A tyrosine flanked by phenylalanines marked the binding site, a largely hydrophobic face of β-strands on a BclA C-terminal domain-containing protein from Bacillales. All structures and binding outcomes described here came from computation, not experiment.

Target sequence: MLNILDFEFEEVPIGGGSLPLAVNAGASELPLTEIWLSVTGSNQYIFMYSTIGWQAQITTTSIAPELVFRIRRGGFGTNSPIVFQTSDSALLIGNTAISMNIGMTTAFNHTELPPMSVIGVAQQYFLTVQNIGVGNASIVGPVNLTGFVLG

Starting minibinder, 65 residues: MSFNEAIDSAEDLAENVVEVLKSDEPVEDKLEMLGFFFEQFVKENGAGAFYLHKKEFKEYLEENQ

Structure prediction before any mutation:
């Protein structure tokens, strides 16, 4: 039996906050949302789930954006530890004869047994995005970040 | 233990979360099942969480754990 020791959930709906948010090729990593989780003892697991609604802008001269989604602990700057990352792209299509926007939903989960250094201190987790491809994209939402501390 | 086969609402999801956490499954399998339930909920309802209001989902979990 596992107990829910902490639970946090954040949602940015379509059109909420700063959405739509441009994430163009060559742009810096941007924060999307955040949650706080508290680990109070050893052998407590963190489970996170996220969804991100976005659009790829496909042109006749570009292949596709490739977005990296990250979870960072403690901040969203480059010196904040990455605890999880994944990438997603609309490039499964080759050359296109016309320009178009393609709707995407990226979803992922992450689990960890956090290091002893985080025990007894509430930890901030940021969901971030960065476009590492050559095409442009926008985050349109919804953006969800859910976390559990389980023990 | 019994899980909702269709996850059509935040309540269906929360019921499955409670059931898997109280089960006798190894921790790793419980975590994998959580990932599956959230993914299945999104497939059935879209990523818009109009049923996953923080208050209602959190209240269900607190009441039933």
């Amino acid at each position: 039996m596992l107990n829910i020791l902490d639970f946090e959930f954040e949602e940015v709906p379509i059109g909420g906050g700063s959405l739509p948010l441009a994430v163009n090729a060559g742009a810096s990593e941007l924060p999307l949302t955040e949650i706080w989780l508290s680990v109070t003892g050893s052998n407590q697991y963190i489970f996170m789930y996220s969804t991100i609604g976005w659009q790829a802008q496909i042109t006749t001269t570009s292949i596709a954006p490739e977005l990296v989604f990250r979870i960072r602990r403690g901040g969203f700057g480059t010196n904040s530890p990455i605890v999880f990352q994944t990438s997603d792209s609309a490039l499964l299509i080759g050359n296109t004869a016309i320009s178009m926007n393609i709707g995407m939903t990226t979803a992922f989960n992450h689990t960890e047994l956090p290091p002893m250094s985080v025990i007894g201190v509430a930890q901030q987790y940021f969901l971030t995005v960065q476009n590492i491809g050559v095409g442009n994209a926008s985050i349109v939402g919804p953006v969800n970040l859910t976390g559990f501390v389980l023990g | 233990m019994s899980f909702n086969e269709a996850i059509d609402s935040a309540e269906d999801l929360a019921e499955n979360v409670v059931e898997v956490l109280k089960s006798d499954e190894p921790v790793e399998d419980k975590l994998e099942m959580l990932g599956f339930f959230f993914e299945q909920f999104v497939k059935e309802n879209g990523a818009g969480a109009f049923y996953l209001h923080k208050k209602e989902f959190k209240e269900y979990l607190e009441e039933n754990q």

The binder's first helix placed Leu21 against the target's N-terminal segment. Its second laid Leu31, Leu34 and Phe38 across target Tyr45, Phe47 and the central Tyr49, and its third covered target Phe7, Phe9 and Phe148. Each candidate was built from the best design so far, the incumbent, and compared with it.

The first candidate changed binder Leu31 to Phe and Tyr51 to Asn, and was computed to be unfavorable. Phe31 kept leucine's contacts with target Tyr45 and Thr111 and added Phe47 and Leu150. Asn51 reached target Glu11, whereas tyrosine had lacked a steady partner. These added contacts did not explain the setback.

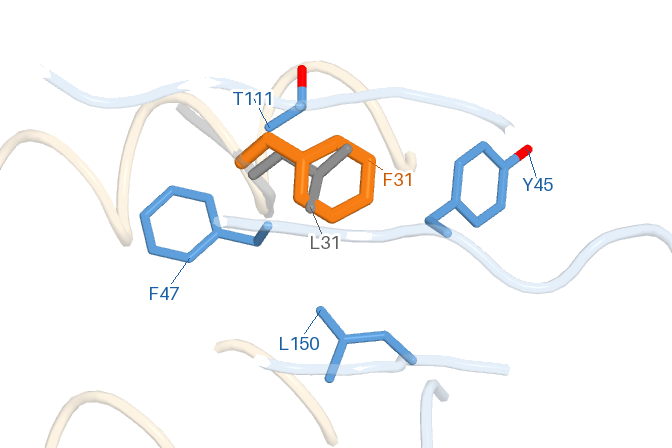
Leu31 to Phe beside target Tyr45, Phe47, Thr111 and Leu150, with the old side chain gray, the new one orange and target residues blue. The close-ups each come from a single predicted structure, whose polar contacts are dashed; some don't hold up in repeat predictions, and the text doesn't count them.

Replacing Val27 with Pro and Lys30 with Ala was also computed to be unfavorable. Proline still touched target Leu2 and Tyr45, but alanine nearly lost lysine's contact with target Leu2. A new backbone hydrogen bond between binder Ser23 and target Met1 apparently did not compensate.

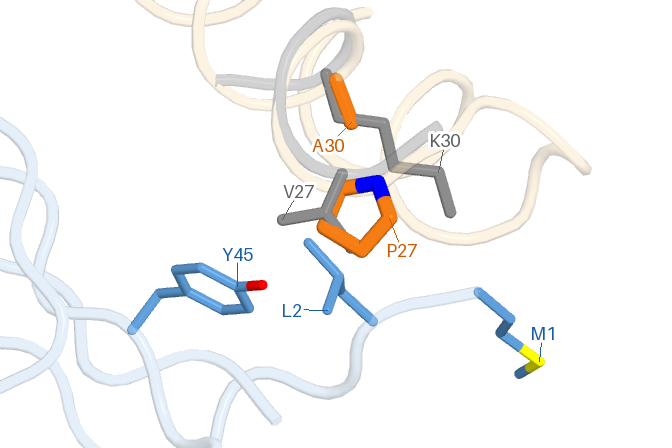
Val27 to Pro and Lys30 to Ala near target Met1, Leu2 and Tyr45.

Glu39 to Asp, together with Tyr51 to Asn, was computed to be favorable. Glutamate had only grazed target Tyr49, while the shorter aspartate rested against it and formed a hydrogen bond. Asn51 met target Glu11, which also gained a salt bridge to binder Lys54. Both replacements entered the incumbent, although Asn51's earlier appearance in a losing pair suggested that its partner mattered.

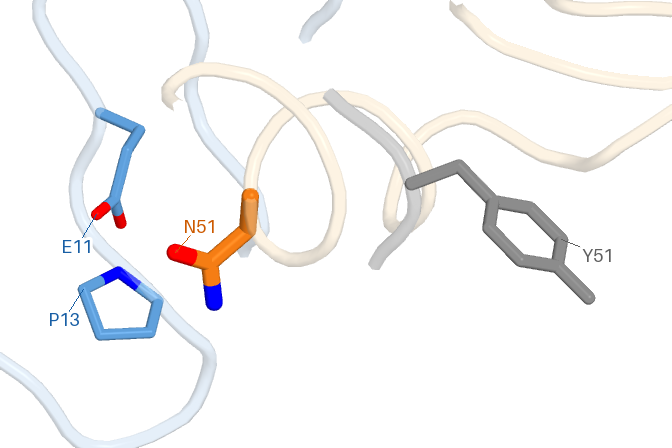
Tyr51 to Asn near target Glu11 and Pro13, with the old binder laid onto the new pose.

The pairing of Leu34 to Lys and Lys54 to Glu was computed to be strongly unfavorable. No reliable binding arrangement emerged. Plausibly, lysine brought a charge against hydrophobic target Phe47, while glutamate turned the salt bridge with target Glu11 into repulsion.

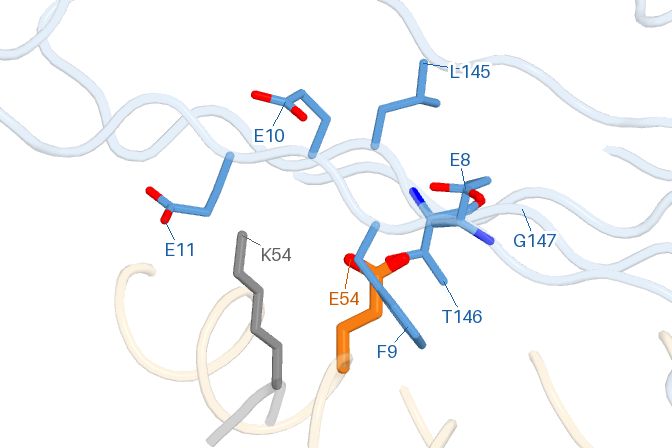
Lys54 to Glu, laid onto the incumbent's pose, near target Glu8, Phe9, Glu10 and Glu11.

For Leu34 to Val with Gln65 to Ile, the computed effect was highly unfavorable. Valine still touched target Phe47, though it may have filled the space less well. Isoleucine stayed against target Ile4 but lacked the amide with which glutamine had hydrogen-bonded to that residue's backbone.

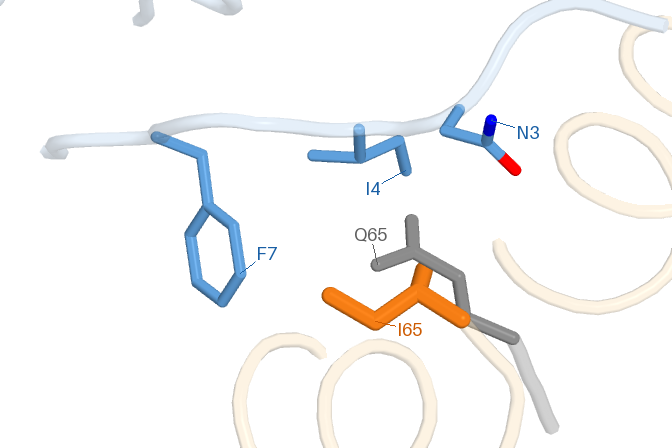
Gln65 to Ile beside target Asn3, Ile4 and Phe7.

A candidate carrying Leu34 to Tyr and Gly35 to Ala was computed to be markedly unfavorable. It could not be placed on the target with confidence. Leucine had rested on target Phe47, and glycine had skimmed that ring, Tyr49 and Asn109, so enlarging both may have crowded the helix away.

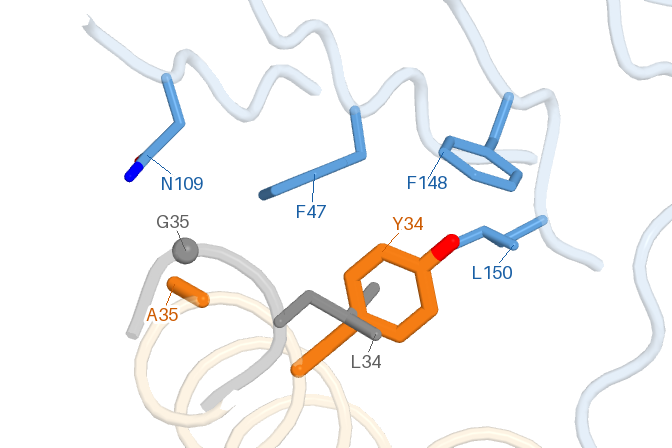
Leu34 to Tyr and Gly35 to Ala near target Phe47, Asn109, Phe148 and Leu150.

Changing Leu34 to Ile and Phe38 to Arg was computed to be very unfavorable. The binding geometry became uncertain. Phe38 had nestled among target Phe47, Tyr49 and Phe148, probably a poor place to bury a charge, though isoleucine's different branching could also have contributed.

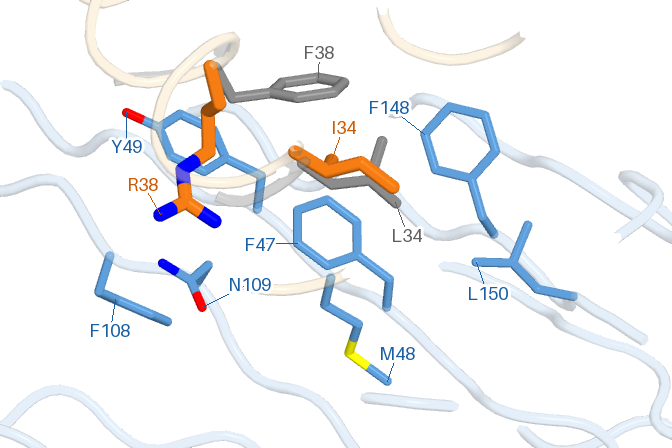
Phe38 to Arg and Leu34 to Ile, laid onto the incumbent's pose, near target Phe47, Tyr49 and Phe148.

Gly35 to Phe and Gln65 to Phe were together computed to be strongly unfavorable. Phe35 pressed against target Phe47, Tyr49, Phe108 and Asn109, while Phe65 touched target Met1, Asn3 and Ile4. However, glutamine's hydrogen bond disappeared, as did the salt bridge from binder Lys54 to target Glu11. The extra bulk may have disturbed the fit elsewhere.

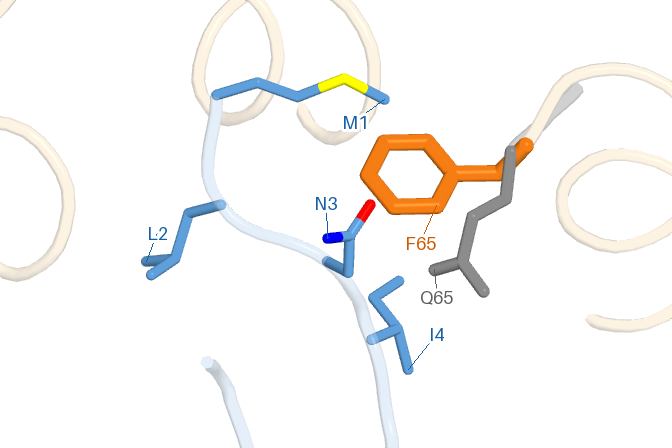
Gln65 to Phe beside target Met1, Leu2, Asn3 and Ile4.

Phe50 to Leu and Lys58 to Ala were together computed to be strongly favorable. Phenylalanine had only brushed target Asn144, whereas leucine settled against both it and Tyr49. Alanine largely gave up target Phe7, which binder Leu61 now reached. Binder Phe38 gained target Thr146, and binder Asn51 hydrogen-bonded to the backbone of target Val143. Smaller side chains perhaps let the third helix seat better, and both were carried forward in the new incumbent.

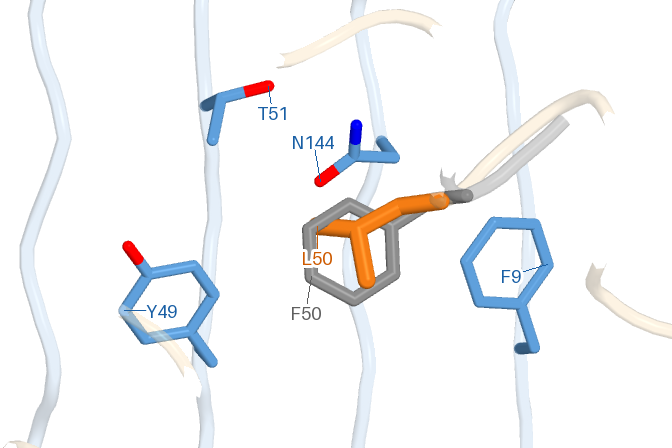
Phe50 to Leu among target Phe9, Tyr49, Thr51 and Asn144.

With Gly48 to Lys and Asn51 to Met, the next candidate was computed to be highly unfavorable. Position 48 remained in marginal contact with target Pro142. Methionine touched target Glu11 and Pro13 but lost asparagine's hydrogen bonds to target Glu11, Asn144 and the Val143 backbone, suggesting that this polar patch needed a polar partner.

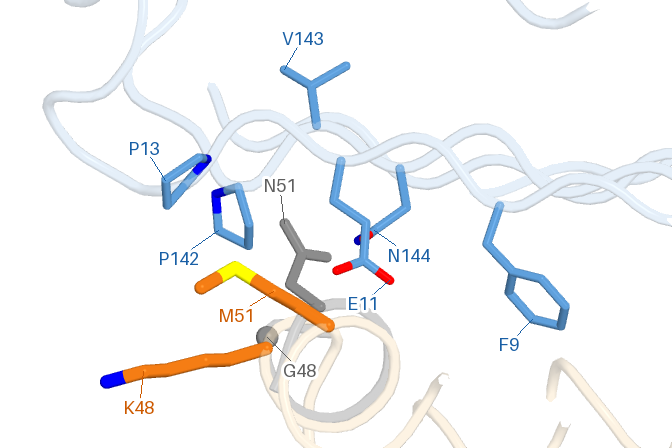
Asn51 to Met and Gly48 to Lys near target Glu11, Pro13, Pro142, Val143 and Asn144.

Phe3 to Tyr with Leu31 to Phe was computed to be about neutral, so the incumbent stayed. Neither residue at position 3 engaged the target steadily. Phe31 added target Leu2 and Leu150 to leucine's contacts. Binder Gln65 regained a hydrogen bond to the backbone of target Ile4, absent in the incumbent, while Asn51 lost its bond to target Val143.

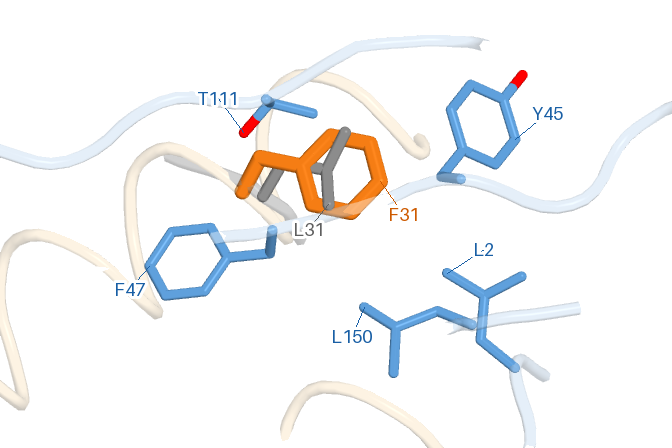
Leu31 to Phe among target Leu2, Tyr45, Phe47, Thr111 and Leu150.

When Leu31 to Phe came with Lys43 to Glu, the computed outcome was again essentially unchanged. Position 43 had no lasting target contact with either charge. Phe31 made the same additions, and the same exchange of hydrogen bonds appeared.

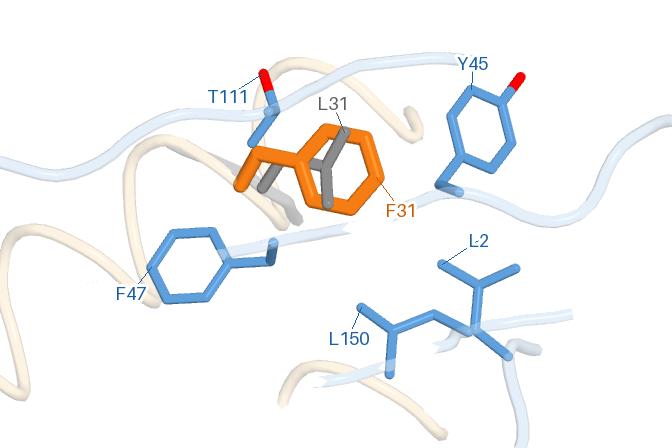
Leu31 to Phe with target Leu2, Tyr45, Thr111 and Leu150.

Combining Leu31 to Phe with Gln40 to Glu likewise made little computed difference. Position 40 stayed out of steady contact, and the other shifts recurred. Across these three pairings, the larger ring seemed tolerated without offering a net gain.

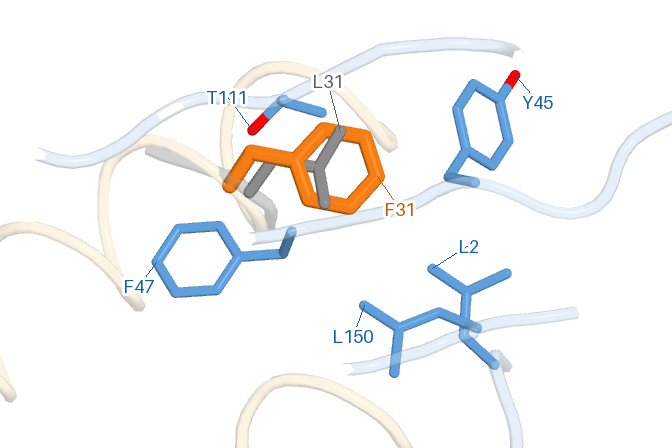
Leu31 to Phe near target Leu2, Tyr45, Phe47 and Leu150.

Val27 to Met plus Phe38 to Ile was computed to be sharply unfavorable. Methionine kept target Tyr45 and added Leu2, while isoleucine kept target Phe47, Tyr49 and Phe148 but lost Thr146. Despite a new salt bridge from Lys54 to target Glu8, binder Lys30, Leu31 and Asp39 each lost packing. A flat ring at position 38 may have seated the second helix better.

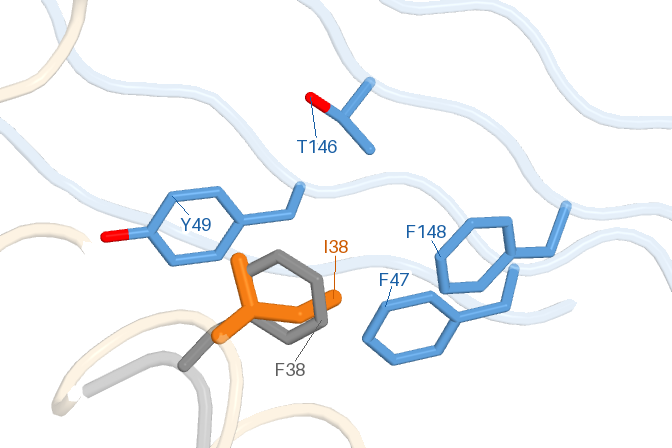
Phe38 to Ile among target Phe47, Tyr49, Thr146 and Phe148.

The computed result for Leu34 to Phe with Asp39 to Leu was strongly unfavorable. No dependable model of the complex resulted. Phenylalanine may have been too bulky against target Phe47, and leucine could not supply aspartate's hydrogen bond to target Tyr49.

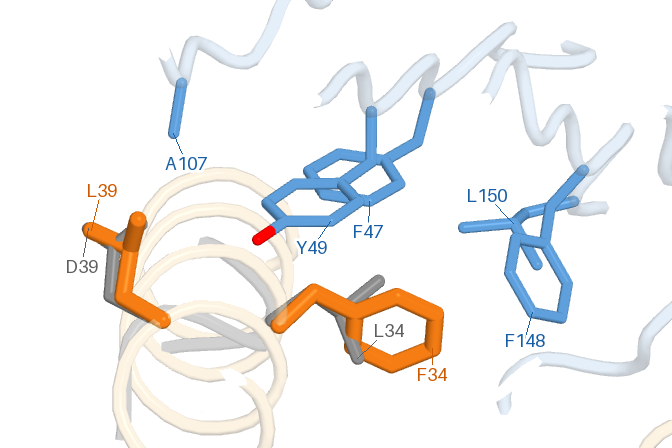
Leu34 to Phe and Asp39 to Leu near target Phe47, Tyr49 and Phe148.

Replacing Leu50 with Val and Leu61 with Met was computed to be very unfavorable. The shorter valine kept target Asn144 but lost Tyr49, while methionine left target Phe148 to lie along Ile4 through Phe7. Binder Asn51 lost its bonds to target Val143 and Asn144, and Lys54 its salt bridge, as though the third helix had shifted.

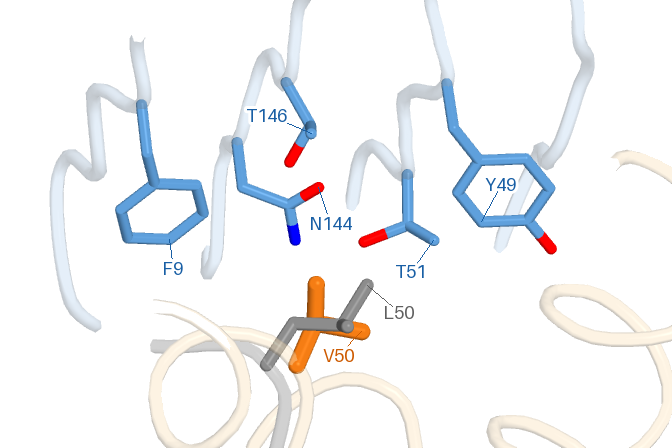
Leu50 to Val near target Phe9, Tyr49, Thr51 and Asn144.

Lys30 to Gly with Gln65 to Ser was computed to be roughly neutral and was not kept. Glycine let go of target Leu2, and serine scarcely reached target Ile4. Either those peripheral contacts mattered little, or a new backbone hydrogen bond between binder Ser23 and target Met1 offset their loss.

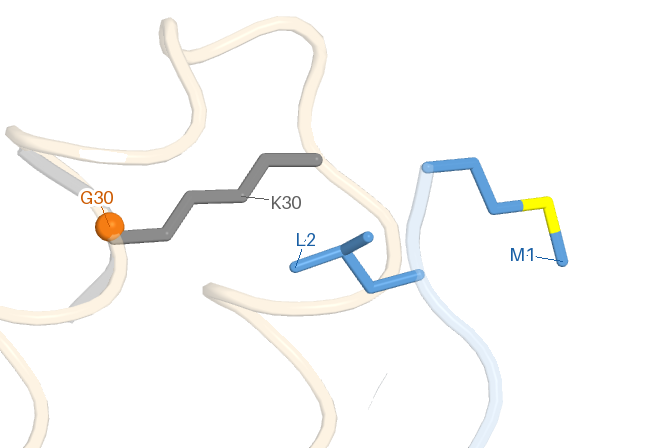
Lys30 to Gly beside target Met1 and Leu2.

The best design overall carried Glu39 to Asp, Phe50 to Leu, Tyr51 to Asn and Lys58 to Ala. It was computed to be far more favorable than the start, with a confidently predicted interface.

Final sequence: MSFNEAIDSAEDLAENVVEVLKSDEPVEDKLEMLGFFFDQFVKENGAGALNLHKKEFAEYLEENQ

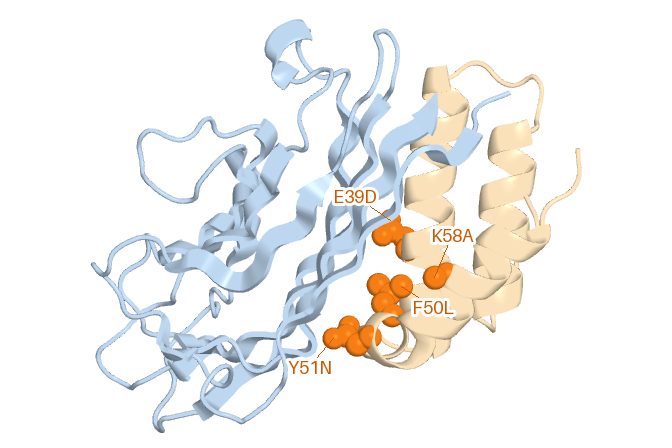
The final complex, with the target pale blue, the binder pale orange and side chains that differ from the start as orange spheres.

Against this target, the predictions favored a closely fitted hydrophobic center: binder Leu34 on target Phe47, an aromatic Phe38 among the target's rings, Leu50 against target Tyr49, and Leu61 on target Phe7 and Phe148. Around it they favored polar partners, with Asp39 bonding to target Tyr49, Asn51 to target Glu11, Val143 and Asn144, and a positive Lys54 facing target Glu11. Binder Leu21, Val42 and Phe57 also supplied packing but were never varied.

Because replacements came in pairs, each individual preference remained an inference. Even so, every candidate that altered Leu34 fared far worse. The predictions also argued against charge in the hydrophobic center, added bulk at Gly35, and trading hydrogen-bonding side chains for hydrophobic ones merely to touch more of the target.